# Antibody variants against a UPF0033 domain-containing protein

The target is a UPF0033 domain-containing protein from Alphaproteobacteria: MRDDVEDDADSWRADRTLDARGLACPLPVLKARKWLVTMSAGETLLVEATDPMAAIDIPHLCQQDCHRLVRQERSADPGRPLLRFLIERGATAQPV

The starting antibody Fv, numbered sequentially along each chain, is: VH: QVQLVQSGAEVKKPGASVKLSCKASGYTFSDYYINWVRQAPGQGLEWIGRIRASKGIISYAQKFQGRATLTADESTSTAYMELSSLRSEDTAVYFCARAVGPSNSQIFGYWGQGTLVTVSS VL: DIQMTQSPSSLSASVGDRVTITCRASQSVDDQLNWYQQKPGKAPKLLIYAADNLESGVPSRFSGSGSGTDFTLTISSLQPEDFATYYCQQGWSRFITFGQGTKVEIK

Predicted starting complex, target first:
Amino acid sequence: MRDDVEDDADSWRADRTLDARGLACPLPVLKARKWLVTMSAGETLLVEATDPMAAIDIPHLCQQDCHRLVRQERSADPGRPLLRFLIERGATAQPV
Amino acid sequence: QVQLVQSGAEVKKPGASVKLSCKASGYTFSDYYINWVRQAPGQGLEWIGRIRASKGIISYAQKFQGRATLTADESTSTAYMELSSLRSEDTAVYFCARAVGPSNSQIFGYWGQGTLVTVSS
Amino acid sequence: DIQMTQSPSSLSASVGDRVTITCRASQSVDDQLNWYQQKPGKAPKLLIYAADNLESGVPSRFSGSGSGTDFTLTISSLQPEDFATYYCQQGWSRFITFGQGTKVEIK
């Protein structure tokens, strides 16, 4: 019975959501970096993107800026790719 | 229908503390941020802080850090704001407001009716 | 903190007029700018979120525009029930700030 309800809203809940769907590289990662700088340590950002380069850029941003990539997912619908990233702002990043 | 019902008016002397309540109904209380905003008579809006009972960060405006304390009780679906060392300039209507969505903390979609706190000697 | 400056501080207009209120941020807030309406003795009510998204149940005569530092709230045809004070609010910073408000009076 438990089917695929493992993708429940509670596991993707964030403090803020950046809608980067339709934006081409490098805009999703640049916008995510800019917003994360303004956030407090431990706050989470949900990023939604459609450019496949985000699957490379966002994990790289998290590594470079010492944020934690909590979760990432690519939509199961190959005709409408959606990428989601749940990022926890790290303690060493400087808020603006 | 989302509803936020706030506690009644308070009259306090300088130096005292006040603890205000905001009882939520019509939604899953723990999933959404509650923000606190005050308005002094004839003045604009001033943000105090925000809290989400589940998987959230408690945040305060710098001006209120150390004086304001936000808490939440999931069993009663009630958020609280306590303000200590009250001064006359703390006289204001204090509002609670729920975020529009569970993954937005910064957009205040539903508001309580406000609680007047009067601080006078 | 990011300062939000509204203009004008107050205005009077007739029913049917087009009303424009501006909000300027001291630094970029991207599209994270919200608008609220507050009537005397009442709590604020969300009108527009994220610069240009109309909140459910808000009349279509209200619209928002702008990005970065300069934002505008427009009422295309002012109605008697639009007498109120309007506030902008940025949600970009970890510290939320509001504009000082614009009072709209209807003749």

All structures and outcomes here reflect how a model predicts the interface, and none comes from an experiment.

## Variant 1

Heavy Arg52 to His is paired with light Gly91 to Ser. The arginine, in CDR-H2, contacts target Arg13 and Ala14 and forms a salt bridge with Asp15, while the glycine's backbone hydrogen-bonds to target Arg16. Predicted affinity falls sharply, and no reliable pose emerges. A shorter, mostly neutral histidine may miss the aspartate, or serine may crowd CDR-L3.

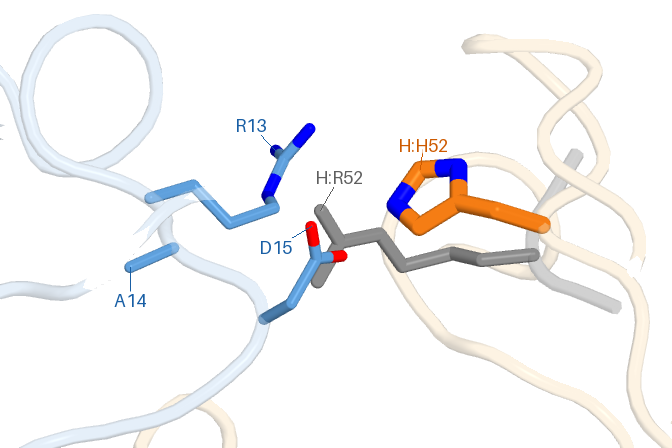
Heavy Arg52 to His, overlaid on the earlier pose near target Arg13, Ala14 and Asp15, with the old side chain gray, the new one orange and target residues blue. Here and below, any dashes link polar atoms that lie close in one sampled model; some don't hold up in repeat predictions, and the text doesn't count them.

## Variant 2

The swaps are heavy Ser103 to Lys and light Ser93 to Asn. The heavy serine, in CDR-H3, hydrogen-bonds to target Ala14 and Thr17, and the light serine's backbone to target Arg16. A steep fall in predicted affinity follows, leaving the complex unresolved. Lysine may be too long for such a close backbone approach, although the asparagine could also contribute.

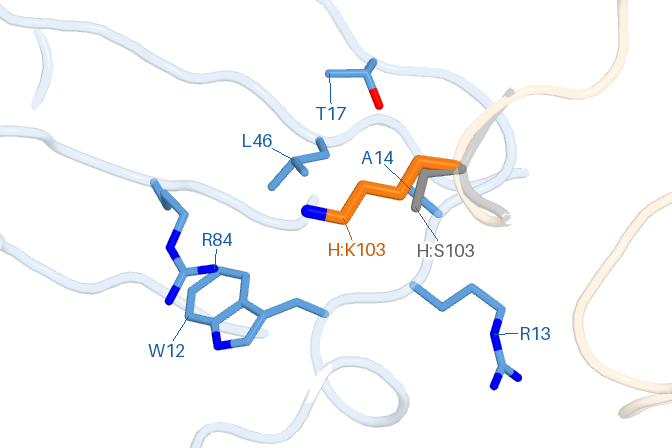
Heavy Ser103 to Lys, overlaid on the earlier pose near target Arg13, Ala14 and Thr17.

## Variant 3

This variant combines heavy Tyr33 to Phe, heavy Arg52 to Lys and light Trp92 to Leu. The tyrosine hydrogen-bonds to target Asp15, and the arginine pairs with Asp15 while lying near the like charge of Arg13. The tryptophan rests on target Lys34, Trp35 and Thr38. Predicted affinity rises, and this becomes the working design.

The pose shifts. Heavy Phe33 meets target Glu43, and heavy Lys52 keeps the Asp15 bridge without approaching Arg13. Light Leu92 still lies against target Trp35, with backbone bonds to Arg16 and Thr38. Heavy Arg50 and Ser59 gain hydrogen bonds to target Ser40, while heavy Lys55 leaves target Asp10 for Gly42 and Glu88. Less repulsion and an easier fit may explain the gain, but no single swap can be credited.

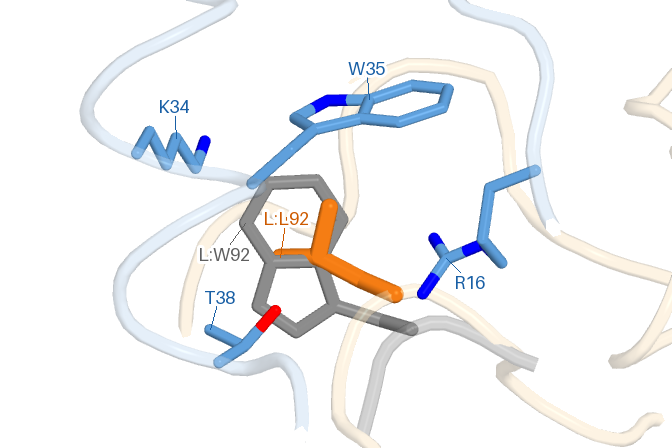
Light Trp92 to Leu beside target Arg16, Lys34, Trp35 and Thr38.

## Variant 4

Three swaps alter CDR-H3: heavy Gly101 to Lys, Pro102 to Ile and Gln106 to Tyr. The glycine grazes target Asp3, the proline lies against Asp3 and Arg13, and the glutamine against Arg16. Predicted affinity falls heavily, with no dependable placement of the antibody. Enlarging three residues at once may distort the loop.

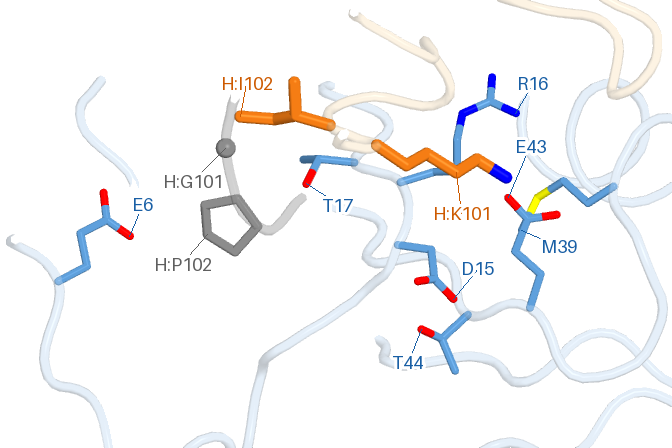
Heavy Pro102 to Ile and Gly101 to Lys, overlaid on the earlier pose near target Asp15, Arg16 and Thr17.

## Variant 5

Heavy Tyr32 to Pro accompanies heavy Ser103 to Gly. The tyrosine, in CDR-H1, only brushes target Arg13, whereas the serine bonds to target Ala14 and Thr17. The pair brings a large fall in predicted affinity and an uncertain pose. Both swaps change backbone flexibility, but the contacts do not explain the loss.

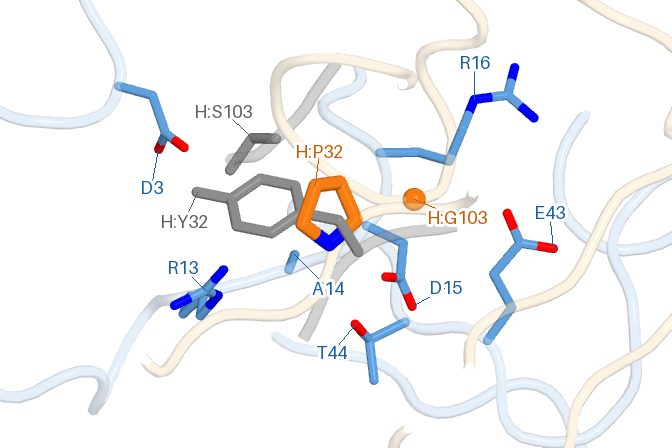
Heavy Ser103 to Gly and Tyr32 to Pro, overlaid on the earlier pose near target Arg13, Ala14 and Asp15.

## Variant 6

Here heavy Lys52 to Arg joins heavy Lys55 to Ser and light Asp30 to Tyr. The lysines form salt bridges with target Asp15 and Glu88, respectively. The aspartate, in CDR-L1, pairs with target Lys31 and Lys34 and hydrogen-bonds to Trp35. Predicted affinity falls far, and the model cannot settle on a complex. Since arginine reached Asp15 in the starting design, the two lost charges are likelier causes.

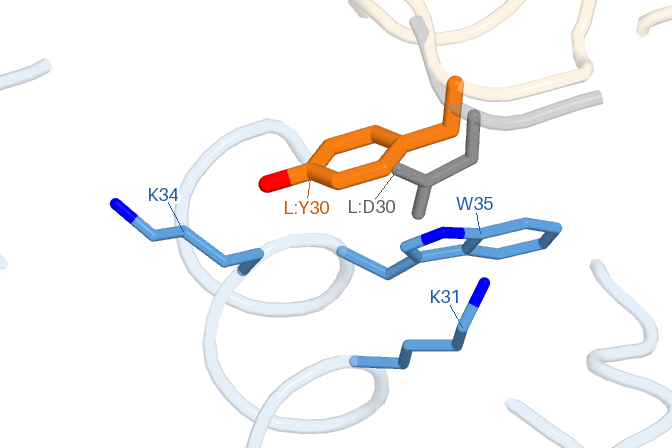
Light Asp30 to Tyr beside target Lys31, Lys34 and Trp35.

## Variant 7

Light Asp30 to Thr and light Gly91 to Leu replace the partner of target Lys31 and Lys34 and a backbone contact to target Arg16. Again predicted affinity falls steeply, without a trustworthy pose. Threonine cannot balance the lysines' charge, and leucine may not fit where glycine sits.

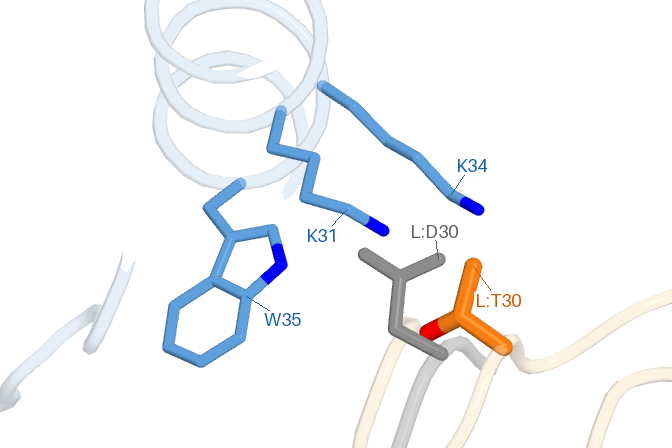
Light Asp30 to Thr, overlaid on the earlier pose near target Lys31, Lys34 and Trp35.

## Variant 8

The swaps are heavy Lys55 to Arg and light Arg94 to His. The lysine contacts target Gly42 and Glu88. The arginine, in CDR-L3, hydrogen-bonds to the backbone of target Thr38 and Met39 and lies against Met39 and Ser40, near Arg89. The result is a sharp fall in predicted affinity.

Heavy Arg55 keeps both contacts, whereas light His94 retains target Thr38 but loses the Met39 hydrogen bond and the Ser40 contact. This suggests that arginine's reach at light position 94 matters, despite the like charge nearby.

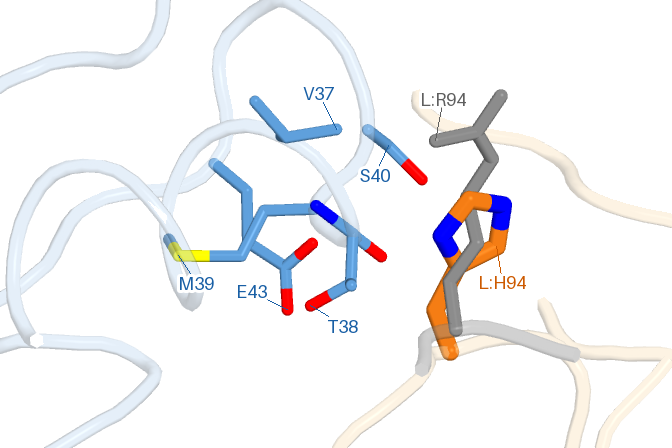
Light Arg94 to His beside target Thr38, Met39 and Ser40.

## Variant 9

Heavy Val100 to Ile comes with heavy Ser105 to Glu. The valine makes marginal contact with target Asp3, and the serine hydrogen-bonds to the backbone of target Asp15. Predicted affinity falls a long way, and no clear pose remains. Glutamate may be repelled by target Asp15 and Glu43, though its effect is not isolated.

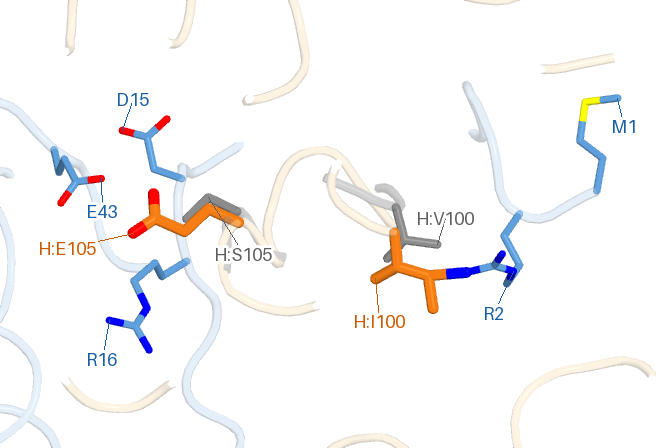
Heavy Ser105 to Glu and Val100 to Ile near target Met1, Asp15, Arg16 and Glu43.

## Variant 10

This variant carries heavy Ser105 to Val, light Ser28 to Gln and light Tyr49 to Asp. The serines bond to target Asp15 and Lys34, respectively, and the framework tyrosine rests on target Met1. Together the swaps make predicted affinity fall sharply and leave the placement in doubt. Three separate contact sites change, so the cause cannot be assigned.

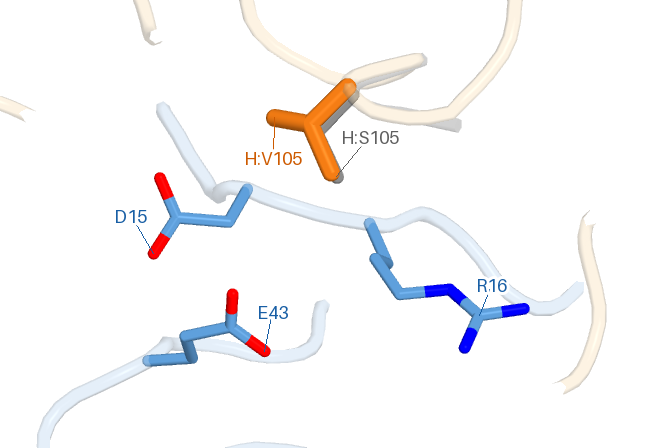
Heavy Ser105 to Val beside target Asp15, Arg16 and Glu43.

## Variant 11

Heavy Pro102 to Asp and heavy Gln106 to His alter residues that lie against target Asp3 and Arg13, and against target Arg16, respectively. Predicted affinity holds about level, and the working design stays. Heavy Asp102 forms a salt bridge with target Arg13 but loses Asp3, and heavy His106 keeps the Arg16 contact. The new charge pair may only repay the cost of giving up proline's rigidity and packing.

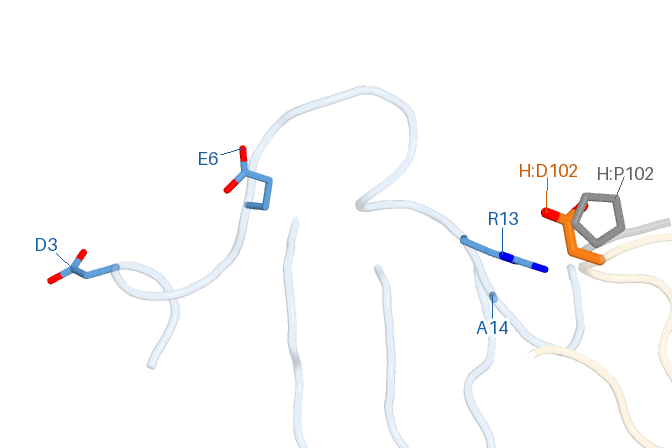
Heavy Pro102 to Asp beside target Asp3, Glu6, Arg13 and Ala14.

## Variant 12

Light Asp30 to Glu is combined with light Arg94 to Leu. The aspartate engages target Lys31, Lys34 and Trp35, and the arginine runs along target Thr38 to Ser40. Predicted affinity falls steeply, with no credible complex. Leucine's side chain cannot donate hydrogen bonds, and glutamate, though still acidic, may be too long for its site.

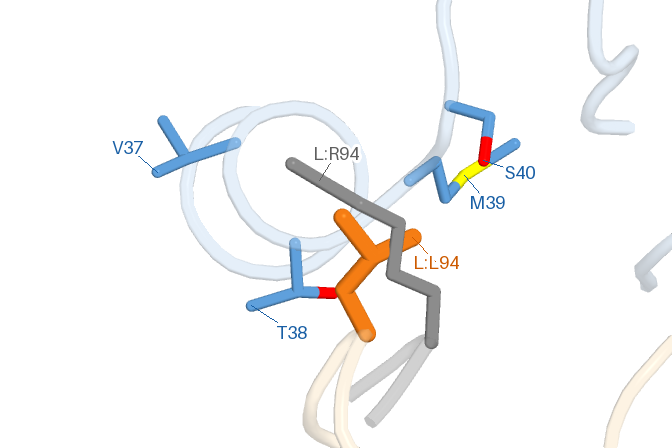
Light Arg94 to Leu, overlaid on the earlier pose near target Thr38, Met39 and Ser40.

## Variant 13

The swaps are heavy Phe33 to Tyr, heavy Ser105 to Pro and light Asp31 to Glu. The old residues touch target Glu43, Asp15 and, faintly, Trp35, respectively. Predicted affinity is essentially unchanged, and the swaps are not kept.

Heavy Tyr33 hydrogen-bonds to target Glu43, light Glu31 pairs with target Lys31, and heavy Pro105 trades its bonds to target Asp15 for packing on Arg16. Heavy Lys55 gains a bridge to target Asp15 but loses Gly42, and heavy Arg50 loses target Ser40. Gains and losses appear to cancel.

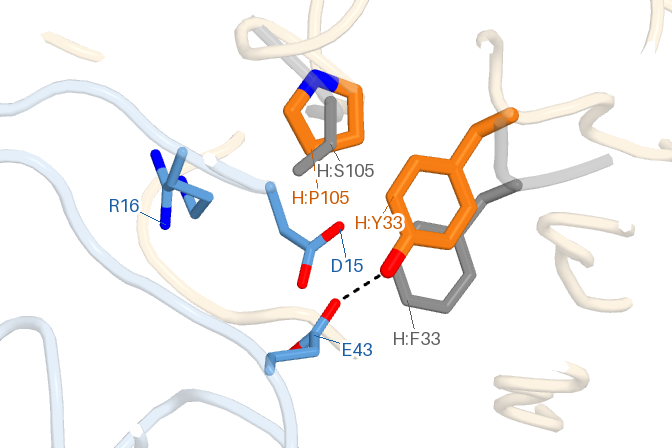
Heavy Ser105 to Pro and Phe33 to Tyr near target Asp15, Arg16 and Glu43.

## Variant 14

Heavy Ile57 to Asn is tried with light Arg94 to Leu. The isoleucine covers target Gly42, and the arginine bonds to target Thr38 and Met39. The fall in predicted affinity is large, and the pose is unreliable. Every replacement of light Arg94 accompanies such a loss, which implicates it, although a second swap is always present.

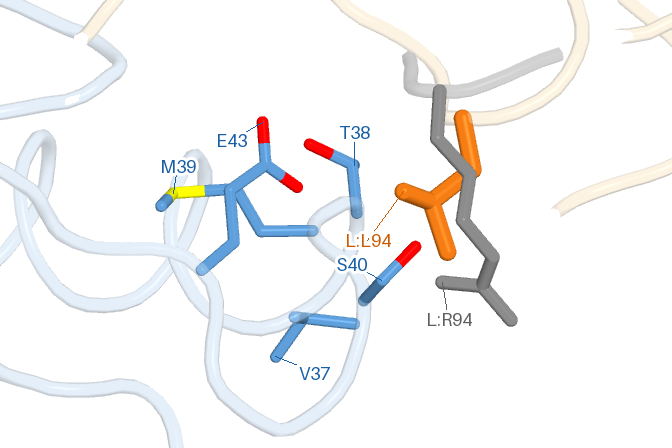
Light Arg94 to Leu, overlaid on the earlier pose near target Thr38, Met39, Ser40 and Glu43.

## Variant 15

This variant pairs heavy Arg50 to Asn with light Ser28 to Lys. The arginine bonds to target Ser40 and forms a salt bridge with Glu43, while the serine bonds to target Lys34 through both backbone and side chain. Predicted affinity falls.

Heavy Asn50 makes no lasting contact, light Lys28 keeps only the backbone bond, and light Arg94 loses one bond to target Thr38. The missing salt bridge and a new positive charge beside target Lys34 may both contribute.

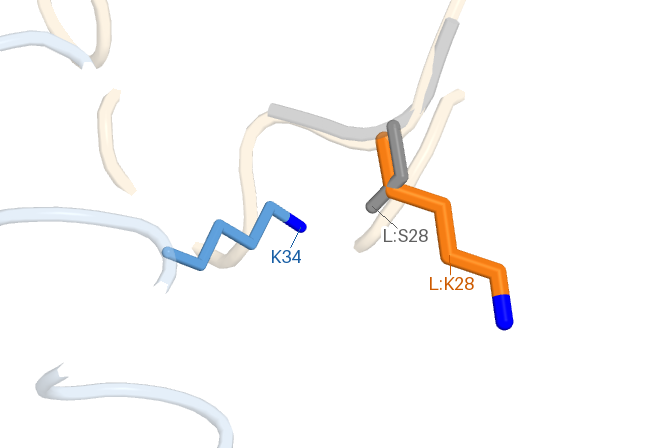
Light Ser28 to Lys beside target Lys34.

## Variant 16

Heavy Ser30 to Thr accompanies heavy Ser103 to Gly. The first serine has no stable target contact, and the second bonds to target Ala14 and Thr17. Predicted affinity rises, making this the working design.

Heavy Thr30 stays clear of the target. Heavy Gly103 pairs backbone to backbone with target Ala14 and Thr17, and heavy Asn104 gains a similar bond to target Asp15. Glycine plausibly lets the loop fit this stretch more closely, but it also appears in variant 5, so its benefit seems to depend on context.

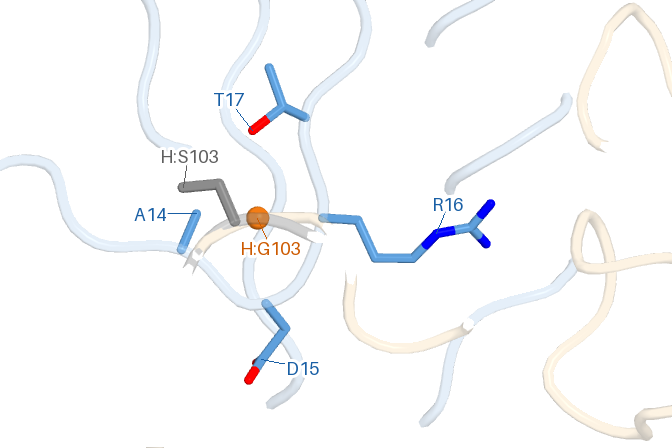
Heavy Ser103 to Gly beside target Ala14, Asp15, Arg16 and Thr17.

## Variant 17

Heavy Tyr110 to Phe and light Tyr49 to Phe each remove a hydroxyl. The heavy tyrosine rests on target Arg2, while the light one has no consistent contact at this stage. Little changes in predicted affinity, and the working design stands. Neither phenylalanine holds a target contact, suggesting that these hydroxyls and the Arg2 packing contribute little.

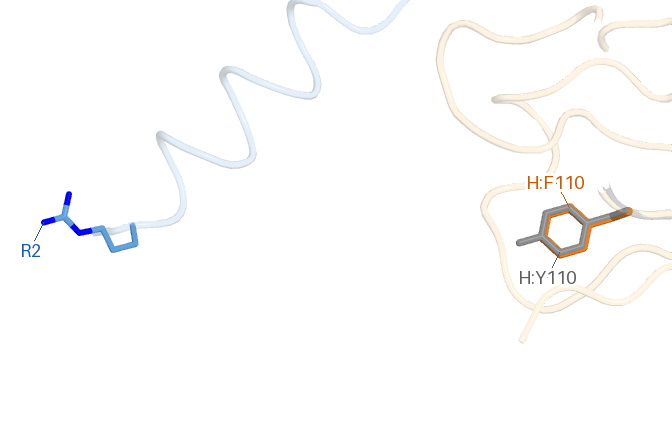
Heavy Tyr110 to Phe beside target Arg2.

## Variant 18

Heavy Tyr32 to Pro is paired with heavy Ala99 to Gly. The tyrosine skims target Asp3 and Arg13, and the alanine makes no regular contact. Predicted affinity rises, and both swaps enter the working design.

Neither new residue holds on to the target. Heavy Asp31 loses its salt bridge to target Arg13, and heavy Ser105 its packing on target Asp15, so the contacts do not account for the gain. Loop shape may be responsible. Heavy Pro32 and Gly103, unfavorable together in variant 5, are accommodated alongside heavy Thr30 and Gly99.

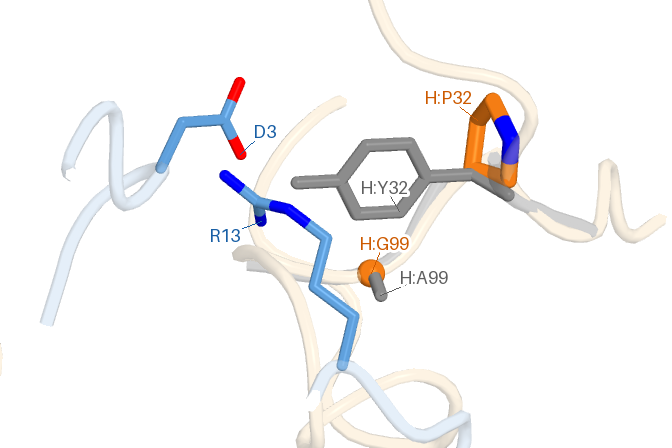
Heavy Tyr32 to Pro and Ala99 to Gly near target Asp3 and Arg13.

## The final design and what the target favors

Variant 18 is the best overall, with a confidently modelled interface and predicted affinity far above the start. It carries heavy Thr30, Pro32, Phe33, Lys52, Gly99 and Gly103, with light Leu92.

Its sequence is: VH: QVQLVQSGAEVKKPGASVKLSCKASGYTFTDPFINWVRQAPGQGLEWIGRIKASKGIISYAQKFQGRATLTADESTSTAYMELSSLRSEDTAVYFCARGVGPGNSQIFGYWGQGTLVTVSS VL: DIQMTQSPSSLSASVGDRVTITCRASQSVDDQLNWYQQKPGKAPKLLIYAADNLESGVPSRFSGSGSGTDFTLTISSLQPEDFATYYCQQGLSRFITFGQGTKVEIK

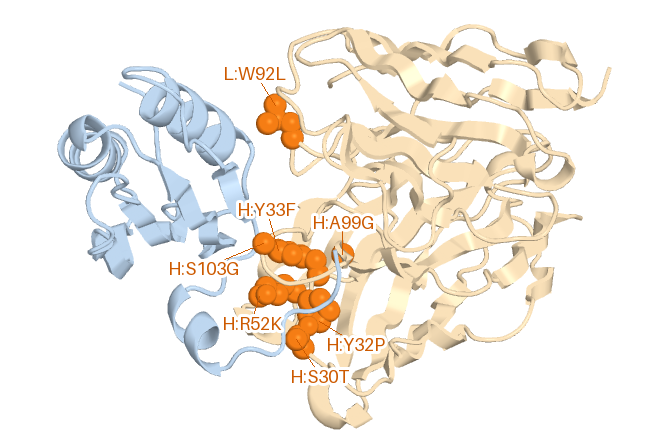
The whole final complex, with the target pale blue, the binder pale orange and side chains that differ from the start as orange spheres.

The predictions favor a CDR-H3 that pairs with the backbone of target Ala14, Asp15 and Thr17 through heavy positions 103 to 105, with glycine at 103 in a suitable context. Target Asp15 and Glu43 suit the positive charges of heavy Lys52 and Arg50, with an aromatic ring at heavy 33 packing against both.

On the light chain, the predictions favor Asp30 facing target Lys31 and Lys34, with Ser28 adding hydrogen bonds. They also favor Gly91 beside target Arg16, hydrophobic Leu92 against target Trp35, and long, hydrogen-bonding Arg94 along target Thr38 to Ser40.

They disfavor replacing light Asp30, Gly91 or Arg94, removing the CDR-H2 positive charges, and placing lysine at heavy 103 or glutamate at heavy 105. Extra salt bridges alone do not ensure higher predicted affinity. Because every variant combines swaps, these preferences for individual positions remain inferences.